The target was glycerate kinase, or possibly one domain of it, with the sequence: MTEKQATLLADIVKAKLDFVEEMDDLMSLNRSGKLSNKIFLFNLRTKRDLLSEKIEALKKSSGLTYLELIEIGH

The starting binder was a nanobody with the sequence: QVQLVESGGGMVQPGGSLRLSCAASGFLFRIYDMSWVRRAPGKGPEWVSTINLYGDTTYYADSVKGRFTISRDNAKNTLYLQMNSLKPEDTALYYCARNLLIGPDPEYFRHWGQGTQVTVSS

The predicted pose of the binder on its target:
Amino acid sequence: MTEKQATLLADIVKAKLDFVEEMDDLMSLNRSGKLSNKIFLFNLRTKRDLLSEKIEALKKSSGLTYLELIEIGH
Amino acid sequence: QVQLVESGGGMVQPGGSLRLSCAASGFLFRIYDMSWVRRAPGKGPEWVSTINLYGDTTYYADSVKGRFTISRDNAKNTLYLQMNSLKPEDTALYYCARNLLIGPDPEYFRHWGQGTQVTVSS
Repeated sequence: MTEKQATLLADIVKAKLDFVEEMDDLMSLNRSGKLSNKIFLFNLRTKRDLLSEKIEALKKSSGLTYLELIEIGH
Repeated sequence: QVQLVESGGGMVQPGGSLRLSCAASGFLFRIYDMSWVRRAPGKGPEWVSTINLYGDTTYYADSVKGRFTISRDNAKNTLYLQMNSLKPEDTALYYCARNLLIGPDPEYFRHWGQGTQVTVSS
């Protein structure tokens, strides 16, 4: 695994961990009454879709070829 | 830990210009939409502008359209606000922010810098 491939995998893990933290924050705001169920569900769904776009942006900016991405399961 | 540090504020005469910078660290800046928010004396926070992660889509509050330009440099982890044709009503503490929720409501921002003061007076 090349240094560029390892960096991309680490960045993807960080993006997923940040997503989990954001979901925890949304749940806390909803549970405390500061965020309505409607806005909570909209953000949950939309941020899940946005994570896919963030991962694609990381892959696009990585400088890796198609084959190098396939080698690491992306 | 997320850190946002604003700079470039100062005192200018009406009609003047300033360029604000926001240095970001502790997160993958290049995959987040970023915003400028301001707080005038005695008022709550007011959304100013948002730029998407790619830097190709920008949004502005009506009060600043045509005068302010948001931009970003993902290689330098830096957000910018070019402010032209400044008015006394632009006087405020300016913050950069990372959005938690999708929308311009200030309650939707989780991470704020310390702010940089802009004062527009004759």

The site lay mainly on the target's helices. From the binder's CDR3 loop, L100, L101 and I102 packed against a patch that included target L26, L35 and F42, while R110 formed a salt bridge with target D25. CDR1 reached target D11, K14, D18, K54, L58 and S61, and CDR2 touched target A57.

All structures and binding outcomes described here were computed, not measured. Residues are numbered sequentially along each chain, with no antibody numbering scheme. Each candidate was compared with its parent, the best design up to that point.

## Candidate 1: position 110

Replacing R with N at position 110 of the binder was predicted to leave binding about as it was. R110 had formed a salt bridge with target D25, whereas the shorter, neutral asparagine only grazed target E22 and D25. The charge pair apparently added little in this setting. The parent was kept.

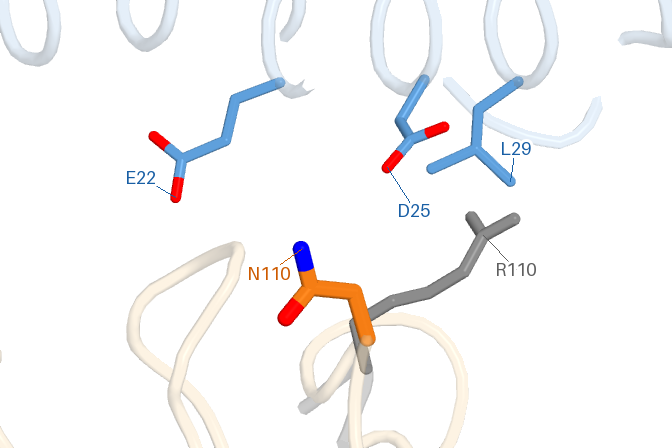
R to N at position 110 is shown near target E22, D25 and L29, with the old side chain gray, the new one orange and target residues blue. In every panel, a dashed line is a polar contact in that particular model; the text goes by what most predictions agree on, which may be fewer bonds.

## Candidate 2: positions 31 and 102

The replacements were I to D at position 31 and I to V at position 102, and together they were predicted to stabilize binding. In CDR1, I31 had rested on target K54 and L58; D31 lay against target L50. V102 kept the backbone hydrogen bond to target N43 and the packing on T46, but lost F42.

The whole pose shifted. Binder L28 left target D11 for K54, binder R30 lost target D11 and S61, and binder Y32 gained packing and a hydrogen bond with target E22. The new seating may explain the gain, but neither replacement could be credited alone. Both were carried forward.

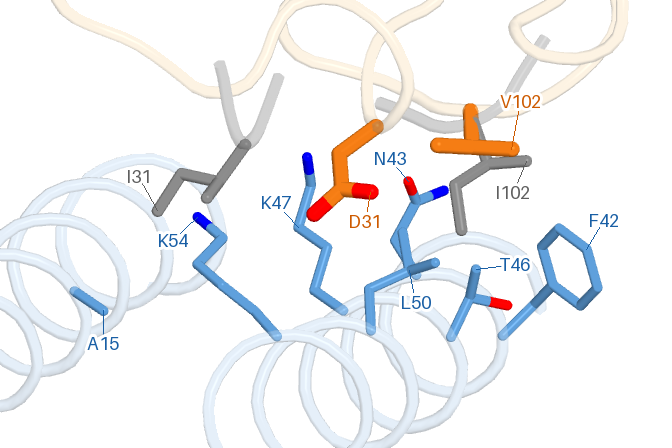
I to D at position 31 and I to V at position 102 are shown with target residues including F42, N43, T46, L50 and K54.

## Candidate 3: position 28

The model suggested that L to T at position 28 left affinity far higher than before. Leucine at this CDR1 position had simply packed against target K54. Threonine preserved that packing and added a hydrogen bond to the lysine. A small side chain with a hydroxyl plausibly suited this charged neighbor better than leucine did. The candidate became the parent.

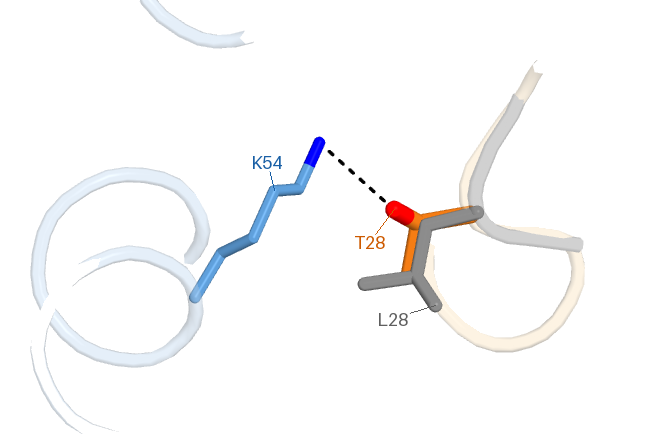
L to T at position 28 is shown beside target K54.

## Candidate 4: positions 31 and 100

Combining D to F at position 31 with L to K at position 100 was predicted to weaken binding greatly. D31 had packed on target L50, and L100 on target D25 and L26, but the candidate could not be placed reliably on the target. A charge in leucine's partly nonpolar site was a possible cause, although the phenylalanine's share was unknown. Neither replacement was kept.

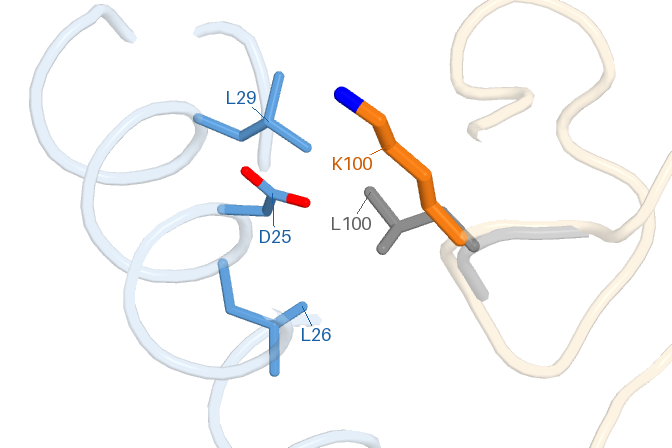
L to K at position 100 is shown with target D25, L26 and L29.

## Candidate 5: position 107

For E to P at position 107, the computed verdict was destabilizing for binding. Neither residue at this CDR3 position made a lasting contact with the target. Elsewhere, binder L100 gained packing on target E22 and binder D105 on target I39, so the contacts did not explain the loss. The parent stood.

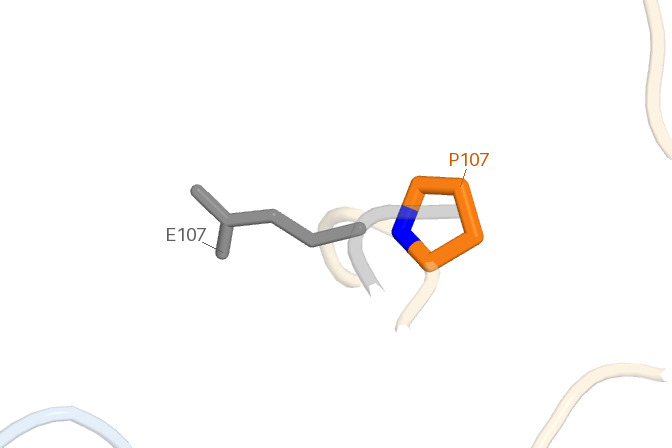
E to P at position 107 is shown, with no target residue near enough to draw.

## Candidate 6: positions 31 and 102

With D to S at position 31 and V to P at position 102, modelled affinity was far lower than before. D31 had touched target L50, and V102 had packed on target T46 and hydrogen-bonded through its backbone to N43. No dependable pose emerged for the candidate. Proline lacks an amide hydrogen and restricts the backbone, so it may have disrupted that bond, though it was not tested alone. The pair was dropped.

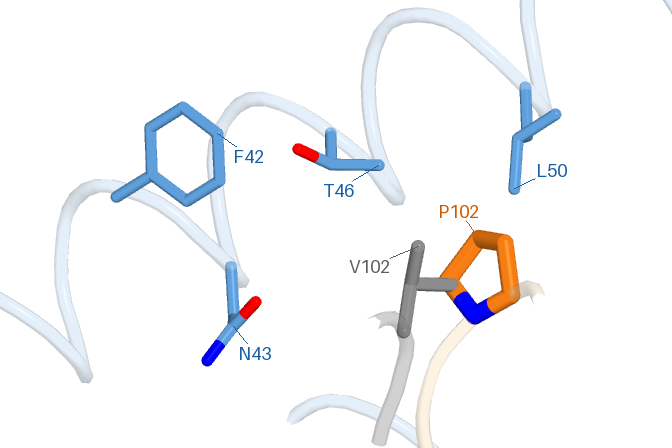
V to P at position 102 is shown with target F42, N43, T46 and L50.

## Candidate 7: position 110

R to N at position 110, now made in the current parent, was predicted to weaken binding. As in candidate 1, the salt bridge to target D25 gave way to glancing contact with E22 and D25. The local contacts therefore did not account for the different outcome, although the bridge may have mattered more after the pose shifted. R110 stayed.

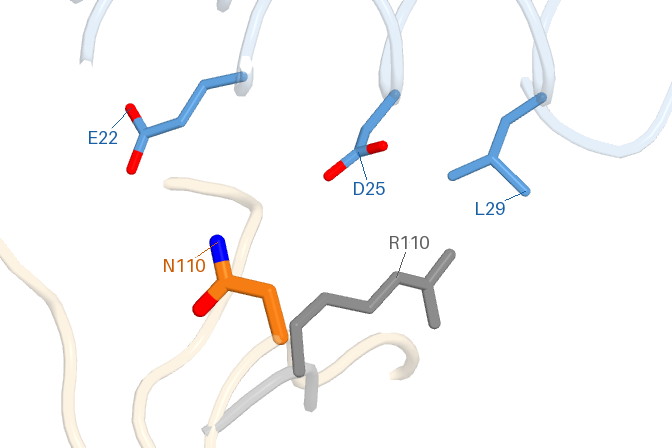
R to N at position 110 is shown with target E22, D25 and L29.

## Candidate 8: position 105

The replacement was D to P at position 105, and it was computed to stabilize binding. D105, in CDR3, had no consistent partner on the target, and proline merely brushed target I39. So faint a contact was unlikely to be the whole explanation. Proline may instead have stiffened the loop in a shape suited to binding. This candidate became the parent.

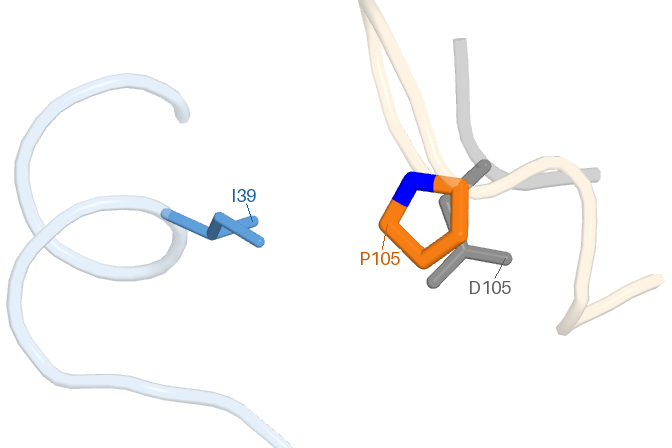
D to P at position 105 is shown beside target I39.

## Candidate 9: position 31

The model suggested that D to Y at position 31 left affinity about where it was. In this parent, D31 packed on target L50 and formed a salt bridge with K54. Tyrosine spread over target L50, E53 and K54 and hydrogen-bonded to E53, while binder T28 lost its packing on K54. The gains and losses seemed to cancel, and D31 was retained.

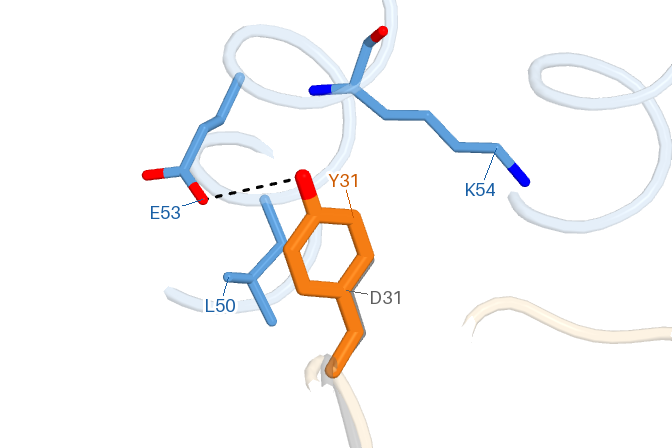
D to Y at position 31 is shown with target L50, E53 and K54.

## Candidate 10: position 100

L to F at position 100 was predicted to weaken binding sharply. Phenylalanine kept leucine's packing on target E22, D25 and L26 and its backbone hydrogen bond to K47, and also reached target L29. These contacts gave no reason for the loss. The rigid ring may have fitted poorly where a smaller, branched side chain had sat. L100 stayed.

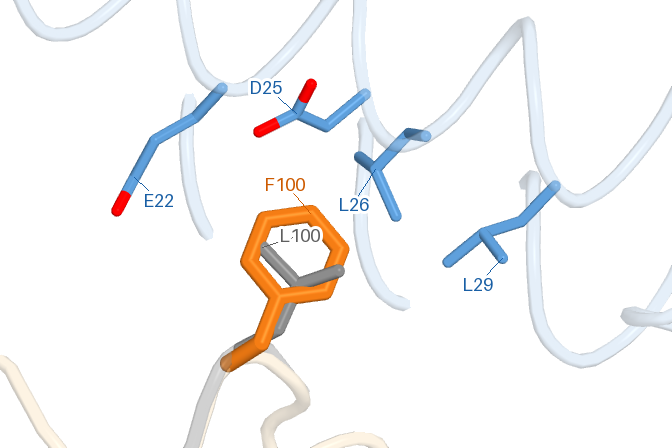
L to F at position 100 is shown with target E22, D25, L26 and L29.

## Candidate 11: positions 31 and 102

For D to S at position 31 with V to I at position 102, the predicted verdict was neutral. Serine still touched target L50 but lacked the salt bridge to K54. Isoleucine matched valine in this parent, packing on target F42 and T46 with a backbone hydrogen bond to N43. The tolerance of serine here pointed to proline as the likelier problem in candidate 6. The parent was unchanged.

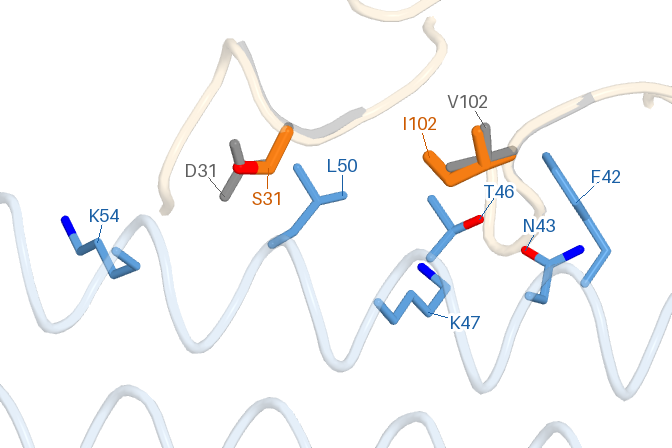
D to S at position 31 and V to I at position 102 are shown with target F42, N43, T46, K47, L50 and K54.

## Candidate 12: positions 30 and 53

R to I at position 30 with L to D at position 53 left modelled affinity far lower. Position 30, in CDR1, had no stable target contact before or after. In CDR2, L53 had packed on target L50, and aspartate lost that contact. Binder T28, D31 and L101 also lost packing, although binder R110 gained a salt bridge with target E21 and packing on D25. Putting a charge in place of a hydrophobic contact was the more likely cause, but it was not isolated. Both replacements were discarded.

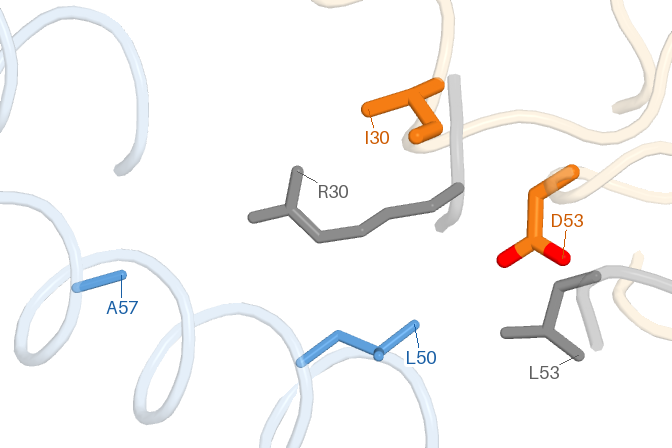
R to I at position 30 and L to D at position 53 are shown with target L50 and A57.

## Candidate 13: positions 28 and 53

T to W at position 28 together with L to W at position 53 was predicted to weaken binding. W28 gave up threonine's hydrogen bond to target K54 and lay across K54, A57 and L58. W53 packed on target L50, as leucine had. The missing bond or the added bulk could have been responsible, and this candidate could not separate them. The parent was kept.

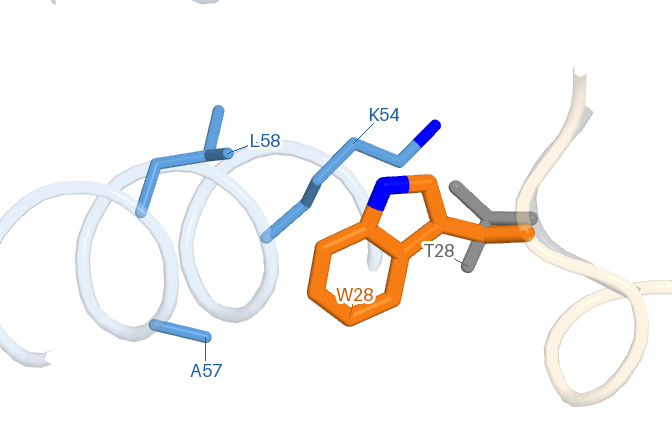
T to W at position 28 is shown with target K54, A57 and L58.

## Candidate 14: position 100

The replacement was L to R at position 100, and it was computed to be strongly destabilizing for binding. Leucine had packed on target E22, D25 and L26; with arginine, no convincing complex was obtained. Despite the acidic neighbors, the site appeared to favor a compact nonpolar side chain, consistent with the lysine and phenylalanine candidates. Leucine was retained.

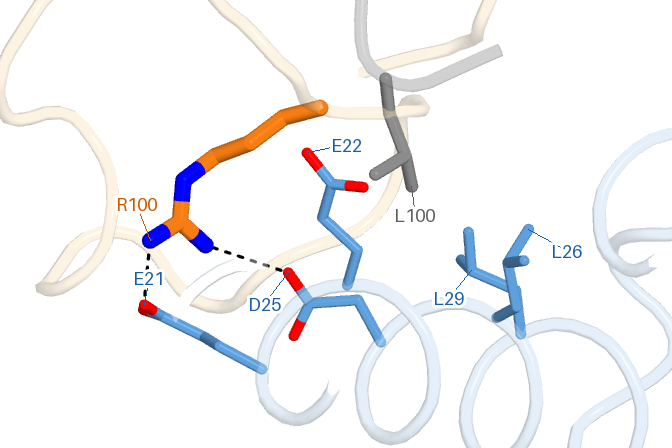
L to R at position 100 is shown with target E21, E22, D25, L26 and L29.

## Candidate 15: position 32

The model suggested that Y to I at position 32 left affinity far lower than before. This CDR1 tyrosine had both packed against target E22 and hydrogen-bonded to it, and without it the binder's placement became uncertain. Isoleucine has neither the ring's reach nor its hydroxyl, and either may have been needed. Y32 stayed.

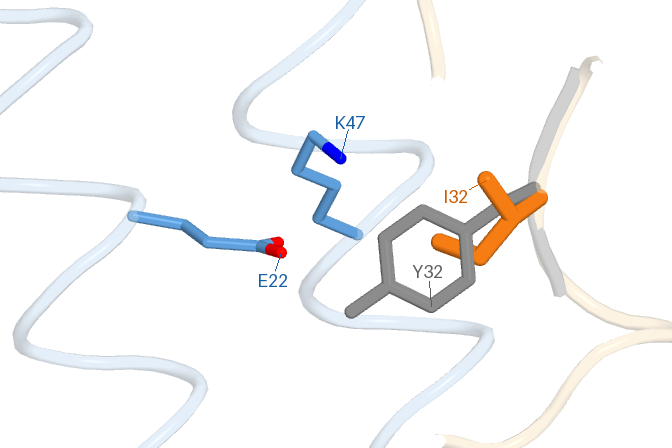
Y to I at position 32 is shown laid onto the parent's pose, with target E22 and K47.

## Candidate 16: positions 28 and 110

T to F at position 28 with R to Y at position 110 was predicted to weaken binding severely. The parent's side chains had supplied a hydrogen bond to target K54 and a salt bridge to target D25, respectively. The candidate had no reliable pose, so losing these polar links was only a possible explanation, and neither replacement could be singled out. The pair was set aside.

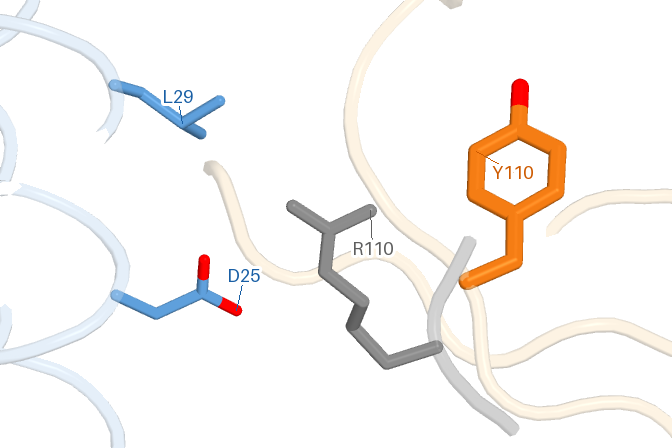
R to Y at position 110 is shown laid onto the parent's pose, with target D25 and L29.

## Candidate 17: positions 28 and 98

The replacements were T to W at position 28 and R to K at position 98, with a computed verdict of neutral. W28 packed on target K54 and L58 without threonine's hydrogen bond. In CDR3, the salt bridge from R98 to target E22 dwindled to a faint touch, and binder D31 lost its bridge to target K54.

The tryptophan's broader packing may have offset these losses. Its tolerance here suggested that the hydrogen bond at position 28 was not essential, and that W53 may have contributed to the decline in candidate 13. The parent stood.

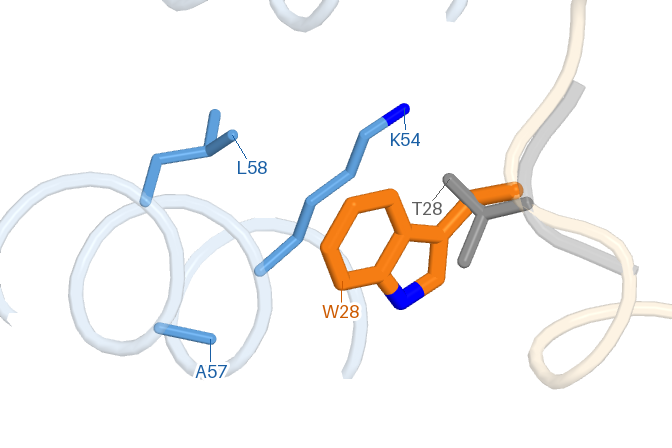
T to W at position 28 is shown with target K54, A57 and L58.

## Candidate 18: position 101

L to I at position 101 left modelled affinity essentially where it was. At this CDR3 position, both isomers packed on target L35 and N43. The site seemed to accept a hydrophobic side chain of this size with either branching pattern. L101 was kept.

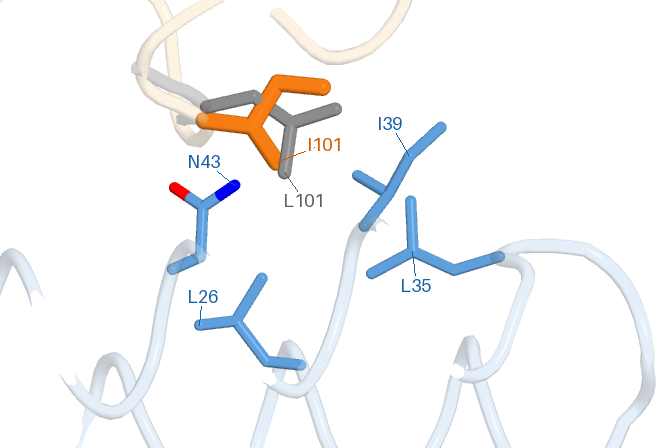
L to I at position 101 is shown with target L26, L35, I39 and N43.

## The resulting design and the target's preferences

The best design overall was candidate 8, with the sequence: QVQLVESGGGMVQPGGSLRLSCAASGFTFRDYDMSWVRRAPGKGPEWVSTINLYGDTTYYADSVKGRFTISRDNAKNTLYLQMNSLKPEDTALYYCARNLLVGPPPEYFRHWGQGTQVTVSS

It carried L to T at position 28, I to D at position 31, I to V at position 102 and D to P at position 105. Its interface was modelled with confidence, and its predicted binding was far better than that of the starting nanobody.

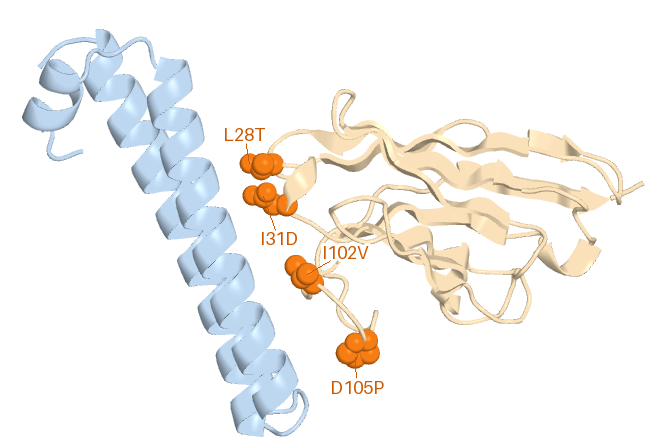
The whole final complex is shown with the target pale blue, the binder pale orange and the side chains that differ from the start as orange spheres.

The predictions favored a run of aliphatic residues in the binder's CDR3. They preferred leucine at 100 against target E22, D25 and L26, and accepted leucine or isoleucine at 101 against target L35, and valine or isoleucine at 102 against target F42 and T46. This stretch also made backbone hydrogen bonds to target K47 and N43. Proline was favored at binder position 105, and leucine at 53 supplied further packing on target L50.

Around this core, the predictions favored polar partners: binder Y32 for target E22, binder R110 for target D25, and threonine over leucine at binder position 28 for target K54. Binder position 31 was permissive, accepting aspartate, tyrosine or, in one pairing, serine. Binder R98 bridged to target E22, though lysine was tolerated alongside W28. Binder Y108 contacted target L29 and the backbone of K34 but was never varied.

The replacements to avoid, by these predictions, were an aromatic or positively charged side chain at 100, isoleucine at 32, proline at 107 and, in the shifted pose, asparagine at 110. Proline at 102 and aspartate or tryptophan at 53 also looked unfavorable, though each was tested only alongside another replacement.